# Shaping an antibody against an MmcQ/YjbR family protein

The target, an MmcQ/YjbR family DNA-binding protein from Alloscardovia: MALLCWDKMMARFTSSRAVLDFVRDYYDCIVDYPWASHPSFAVIRHTDTKTWFGLAMTLSEHTLGISDSENMIDVLNLKASPFDVDFFQSQLGFAPAYHMNKTHWISVILDGTVPDEQIESMIATSAALTTR

The starting antibody Fv: VH: EVQLVQSGAEVKKPGASVKVSCKASGYSSKYVAMHWVRQAPGQGLEWIGGIFPAGSWAKYRRKFQGRVTMTADTSTSTVYMELSSLRSEDTAVYYCTRGSIEKYASAFAYWGQGTLVTVSS VL: DVQVTQSPSSLSASVGDRVTITCRSSQSLADDNGKNYLSWYLHKPGKAPQLLIYGGSNRASGVPDRFSGSGSGTDFTLTISSLQPEDFATYYCLQTHYSPYTFGQGTKVEIK

The site spans two target helices. One presents the aromatic Phe83, Phe87 and Phe88 beside acidic Asp86, while the other runs from polar Glu117, Gln118, Ser121 and Thr125 to hydrophobic Leu129. Lys79 and His104 face the light chain.

Numbering is sequential along each chain, and residues without a heavy-chain or light-chain label belong to the target. Every structure and effect described here comes from computational prediction, not measurement. Each round changes the baseline, the best design so far.

## Around Leu129 and Phe87

After heavy-chain Ala105Leu + light-chain Tyr37Phe, the antibody is predicted to bind far more loosely. The leucine rests on Leu129, as the alanine did, while the phenylalanine gives up the tyrosine's contact with His104 and also meets Leu129. Crowding there, or loss of the hydroxyl, may be the cost.

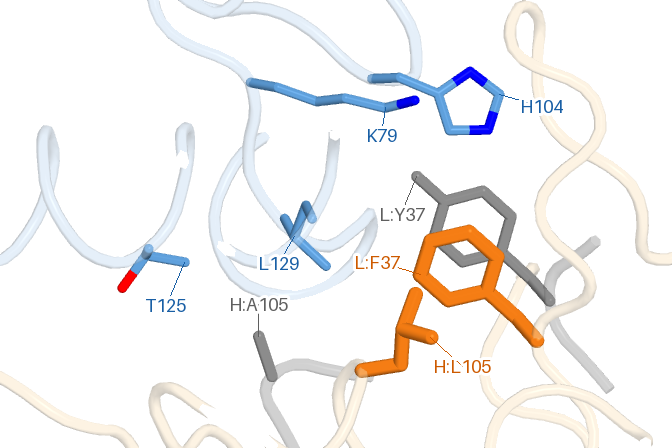
Heavy-chain Ala105Leu + light-chain Tyr37Phe near His104 and Leu129, with old side chains gray, new ones orange and target residues blue. Only one of the repeated predictions is pictured each time, with dashes for its possible hydrogen bonds; the text counts only contacts that most of the models share.

Against the baseline, heavy-chain Trp57Leu + heavy-chain Ser106Lys loses heavily on predicted binding. The tryptophan covered Phe83, Asp86 and Phe87, and the serine only grazed Leu129. Leucine offers less surface, but the variant cannot be placed reliably, so its contacts are unknown. The starting design remains the baseline.

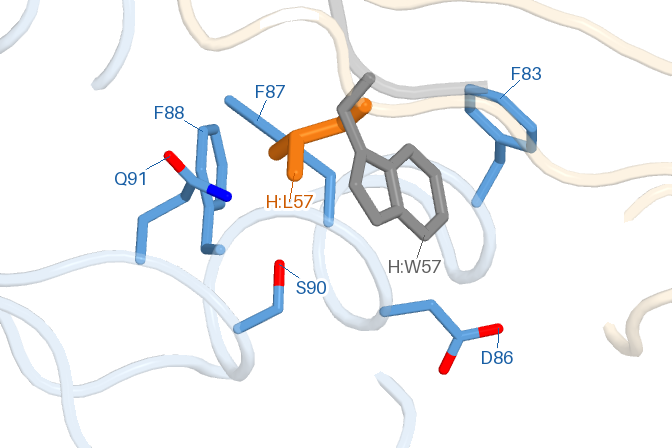
Heavy-chain Trp57Leu, laid onto the earlier design's pose, near Phe83, Asp86 and Phe87.

## The Phe83 pocket and Gln118

With heavy-chain Gly55Tyr + light-chain Ser99Leu, the antibody is expected to rank above the baseline as a binder. Where glycine had no stable contact, tyrosine lies against Gln118 and hydrogen-bonds to it. The serine only brushed Asp86, whereas leucine covers Pro82, Phe83 and Asp86.

Both changes plausibly fill unused space, though their contributions cannot be separated. Heavy-chain Ile101 loses its contact with Ser121 and its backbone hydrogen bond to Thr125. Both changes carry forward.

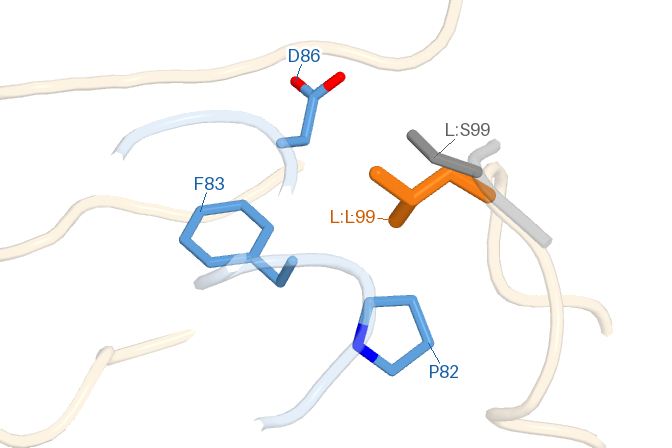
Light-chain Ser99Leu beside Pro82, Phe83 and Asp86.

Once heavy-chain His35Thr + light-chain Leu99Phe is in the sequence, predicted affinity is much lower. Both replaced residues touched Phe83, and no dependable pose emerges for the variant. Shortening one wall of that pocket while enlarging another may spoil the fit.

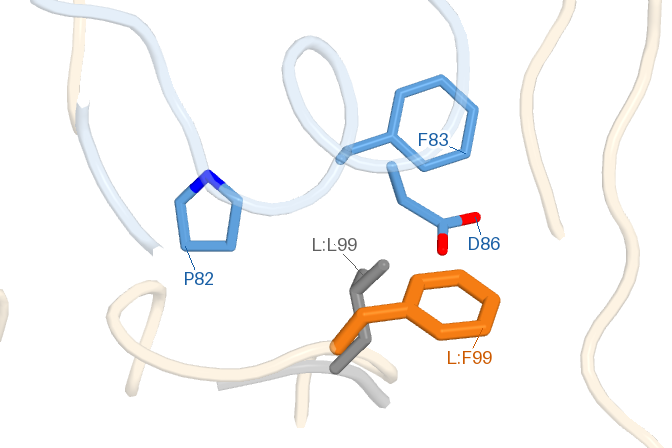
Light-chain Leu99Phe with Pro82, Phe83 and Asp86.

Built from the same baseline, the heavy-chain His35Ile + light-chain Leu99Ile variant is predicted to be the weaker binder. The heavy-chain isoleucine loses the histidine's contact with Phe83, and the light-chain one keeps Pro82 and Phe83 but drops Asp86. Shape seems to matter here beyond hydrophobicity alone.

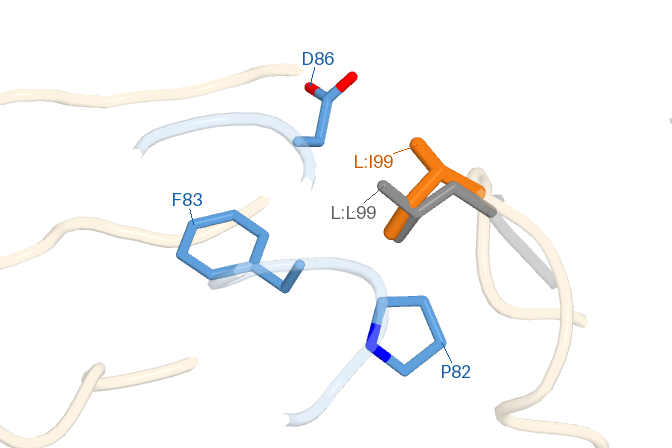
Light-chain Leu99Ile next to Pro82, Phe83 and Asp86.

## Along the two helices

After heavy-chain Ile101Gln + heavy-chain Tyr104Ser, the antibody is predicted to bind tighter. The isoleucine leaned on Ala124, whereas glutamine hydrogen-bonds to the backbone of Ser121 and the side chains of Ser121 and Thr125. An amide both donates and accepts hydrogen bonds, which suits these hydroxyls.

Heavy-chain position 104 has no lasting contact before or after, so glutamine is the likelier cause, though it is not tested alone. The pair joins the baseline.

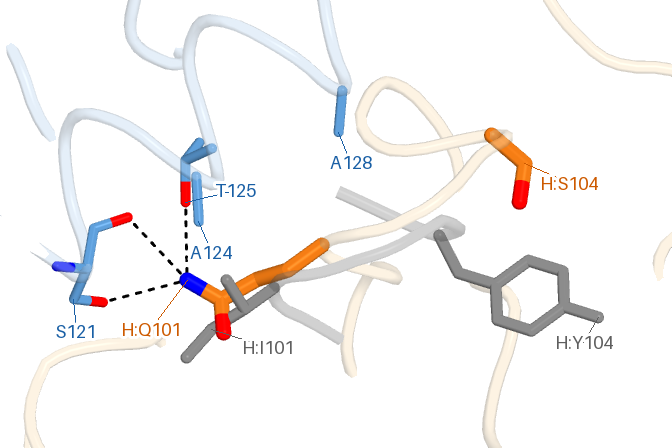
Heavy-chain Ile101Gln + heavy-chain Tyr104Ser with Ser121, Ala124 and Thr125.

Against this new baseline, heavy-chain Trp57Lys + heavy-chain Ser106Ala ties on modelled binding. The tryptophan by now spans Phe87, Phe88 and Gln91, and lysine keeps only Phe87. Alanine skims Leu129 just as serine did. Heavy-chain Phe52 and heavy-chain Tyr55 pick up Phe83 and Phe87 respectively, which may compensate. Neither change is kept.

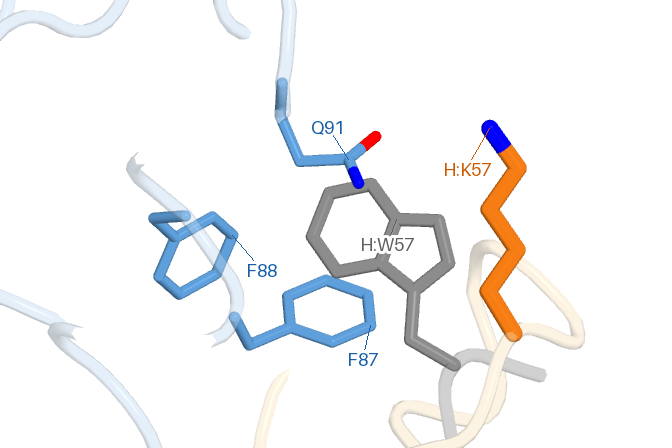
Heavy-chain Trp57Lys near Phe87, Phe88 and Gln91.

## The target's tail and the aromatic patch

With heavy-chain Ala33Val + light-chain Lys35Arg, the antibody is predicted to rank far below the baseline as a binder. Valine retains the alanine's contact with Phe83. Arginine keeps the lysine's hydrogen bond to the Leu129 backbone and adds one to the Thr131 backbone, but brings its positive charge close to Lys79. Repulsion there, or crowding at Phe83, could outweigh the gain.

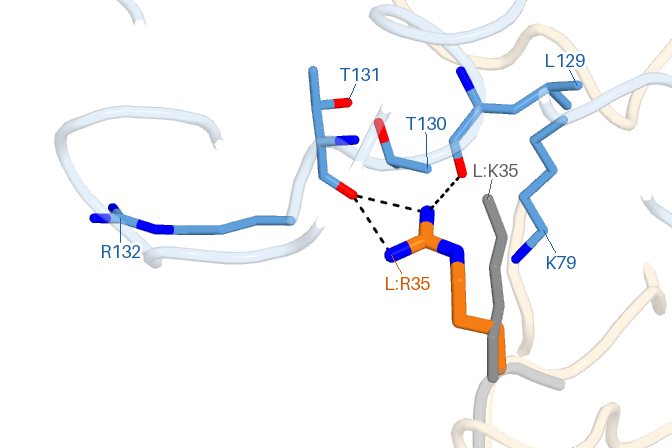
Light-chain Lys35Arg among Lys79, Leu129, Thr130 and Thr131.

Once heavy-chain Ser100Ala + heavy-chain Ser106Arg is in place, affinity is expected to be lower. Alanine, like the serine before it, hardly reaches Ala128. Arginine turns a glancing contact with Leu129 into hydrogen bonds to the backbones of Leu129, Thr131 and Arg132.

However, light-chain Lys35 loses its bond to Leu129, and light-chain Tyr37 its bond to Lys79. The new bonds may come at the expense of more useful ones.

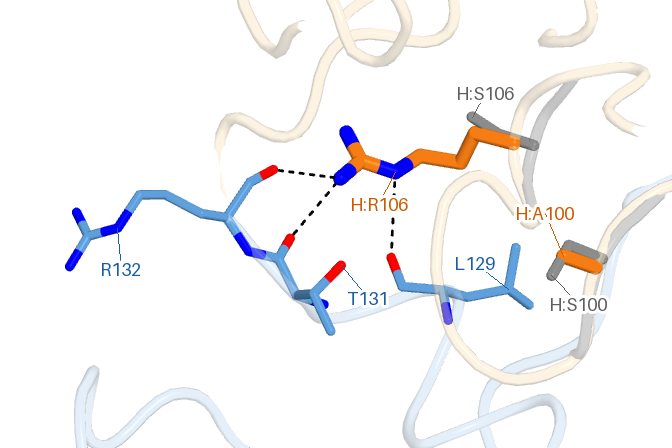
Heavy-chain Ser100Ala + heavy-chain Ser106Arg with Leu129, Thr131 and Arg132.

The heavy-chain Ala58Gly + heavy-chain Lys59Arg variant is modelled as neither stronger nor weaker than the baseline. Arginine preserves the lysine's salt bridge to Asp86 and contact with Phe87, and also reaches Phe83 and the Asp86 backbone. Glycine, like alanine, scarcely meets Phe87. Either positive side chain appears to serve, and the baseline stands.

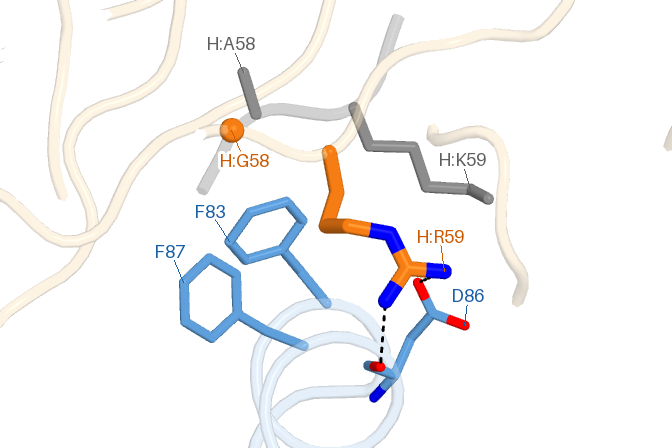
Heavy-chain Ala58Gly + heavy-chain Lys59Arg beside Phe83, Asp86 and Phe87.

## The antibody's aromatic side chains

After heavy-chain Trp57Tyr + light-chain Tyr37Lys, the antibody is expected to bind much more loosely. The tryptophan lay across Phe87, Phe88 and Gln91, while the light-chain tyrosine touched His104 and hydrogen-bonded to Lys79. A lysine there could repel Lys79, but the variant's pose is too uncertain to tell.

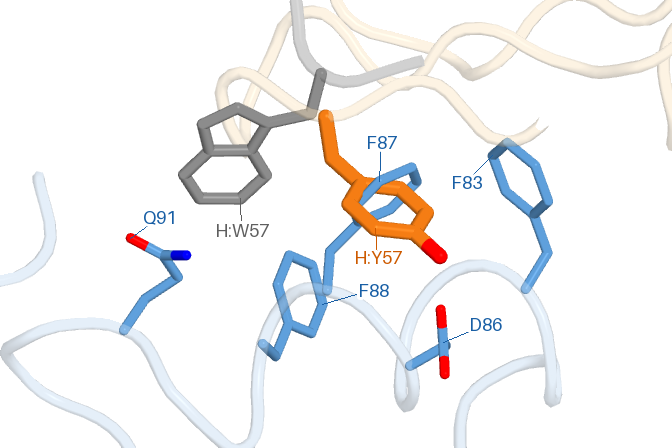
Heavy-chain Trp57Tyr, overlaid on the earlier design's pose, with Phe87, Phe88 and Gln91.

Against the baseline, heavy-chain Trp57Lys + heavy-chain Lys103Ile loses on computed binding. Again the new lysine keeps only Phe87 of the tryptophan's partners. Isoleucine brushes Ala128, as its predecessor did, and also Thr131. Since heavy-chain Trp57Lys earlier featured in a tie, the accompanying change probably makes the difference, though the contacts do not show how.

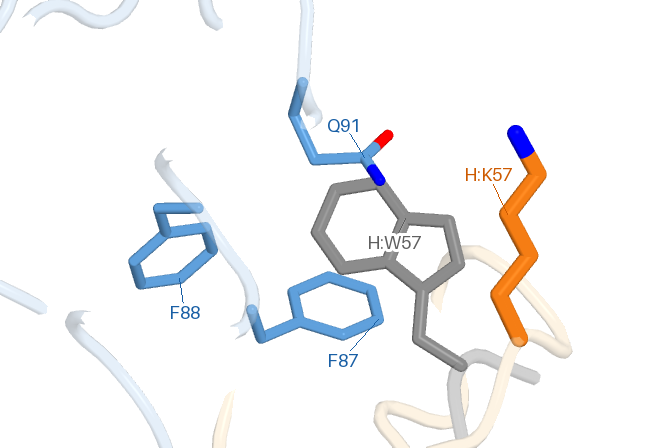
Heavy-chain Trp57Lys shown with Phe87, Phe88 and Gln91.

With heavy-chain Tyr31Thr + heavy-chain Gly50Met, the antibody is predicted to fall far below the baseline as a binder. The tyrosine lay along Glu117, Gln118 and Ser121, and the glycine sat at the fringe of Phe83. Threonine may be too short or methionine too bulky, but without a trustworthy pose both are guesses.

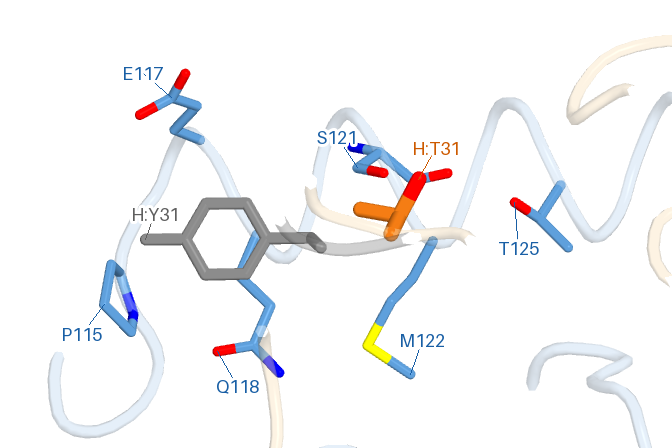
Heavy-chain Tyr31Thr, placed on the earlier design's pose, near Glu117, Gln118 and Ser121.

## Polar contacts at Lys79, Phe83 and Ser121

Once light-chain Asp31Ser + light-chain Tyr101Thr is introduced, computed affinity is far lower. Serine gives up the aspartate's salt bridge to Lys79, although light-chain Asp32 takes over that pairing. Threonine loses the tyrosine's hydrogen bond to the Phe83 backbone, presumably for lack of reach. Heavy-chain contacts with Phe87, Phe88 and Gln91 also thin out.

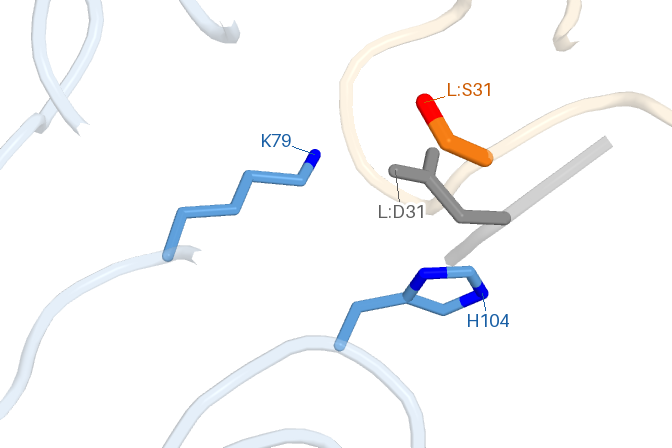
Light-chain Asp31Ser beside Lys79 and His104.

The light-chain Asp32Tyr + light-chain Tyr101Phe variant is predicted to be a weaker binder than the baseline. Light-chain position 32 only grazes Asn101 either way. Phenylalanine keeps the tyrosine's ring but lacks the hydroxyl that bonded to the Phe83 backbone. That suggests the bond matters, though removing the aspartate's charge could contribute.

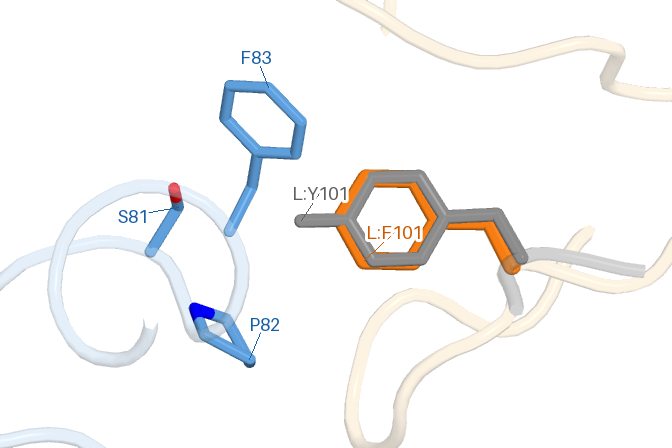
Light-chain Tyr101Phe near Ser81, Pro82 and Phe83.

After heavy-chain Gln101Leu + light-chain Asp31Ser, the antibody is predicted to bind more loosely. Leucine rests against Thr125 but cannot make the glutamine's hydrogen bonds to it or Ser121. Serine again cedes the Lys79 salt bridge to light-chain Asp32. Either polar loss could explain this round.

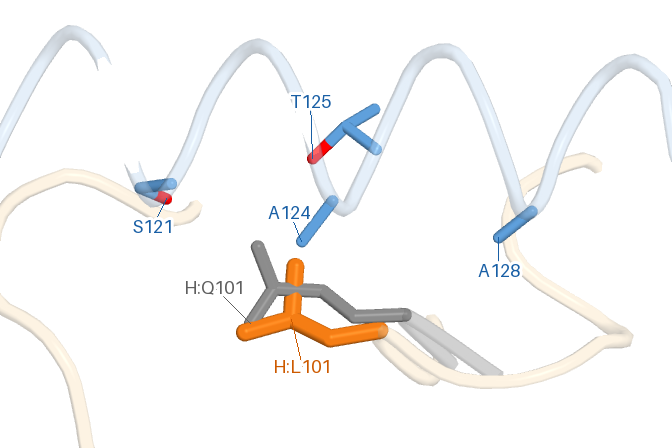
Heavy-chain Gln101Leu with Ser121, Ala124 and Thr125.

## The whole interface

The best design carries heavy-chain Gly55Tyr + heavy-chain Ile101Gln + heavy-chain Tyr104Ser + light-chain Ser99Leu. It is predicted to bind far better than the start, with a confidently modelled interface.

Its sequence: VH: EVQLVQSGAEVKKPGASVKVSCKASGYSSKYVAMHWVRQAPGQGLEWIGGIFPAYSWAKYRRKFQGRVTMTADTSTSTVYMELSSLRSEDTAVYYCTRGSQEKSASAFAYWGQGTLVTVSS VL: DVQVTQSPSSLSASVGDRVTITCRSSQSLADDNGKNYLSWYLHKPGKAPQLLIYGGSNRASGVPDRFSGSGSGTDFTLTISSLQPEDFATYYCLQTHYLPYTFGQGTKVEIK

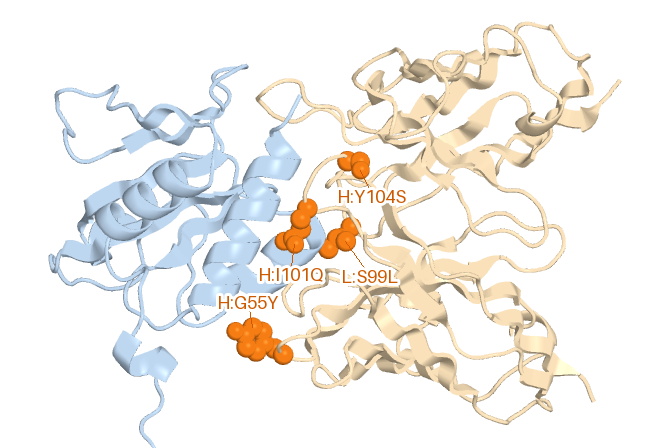
The final complex, with the target pale blue, the antibody pale orange and side chains that differ from the start as orange spheres.

Because changes come in pairs, preferences at single positions are inferences. The predictions favor a snug pocket for Phe83, lined by alanine, histidine and tryptophan at heavy-chain positions 33, 35 and 47 and by light-chain Leu99, with light-chain Tyr101 bonding to the target's backbone. Nearby, heavy-chain position 59 suits lysine or arginine opposite Asp86. Heavy-chain Trp57 covers Phe87 and Phe88, although lysine can stand in for it in one pairing.

On the other helix, they favor tyrosines at heavy-chain positions 31 and 55 around Gln118, glutamine at heavy-chain position 101 facing Ser121 and Thr125, and small heavy-chain Ala105 against Leu129. Lys79 appears best served by light-chain Asp31 and light-chain Tyr37.

The predictions disfavor reshaping that Phe83 pocket, stripping hydrogen-bonding groups from these contacts, bringing positive charge closer to Lys79, and placing a long basic side chain at heavy-chain position 106, even when it adds contacts.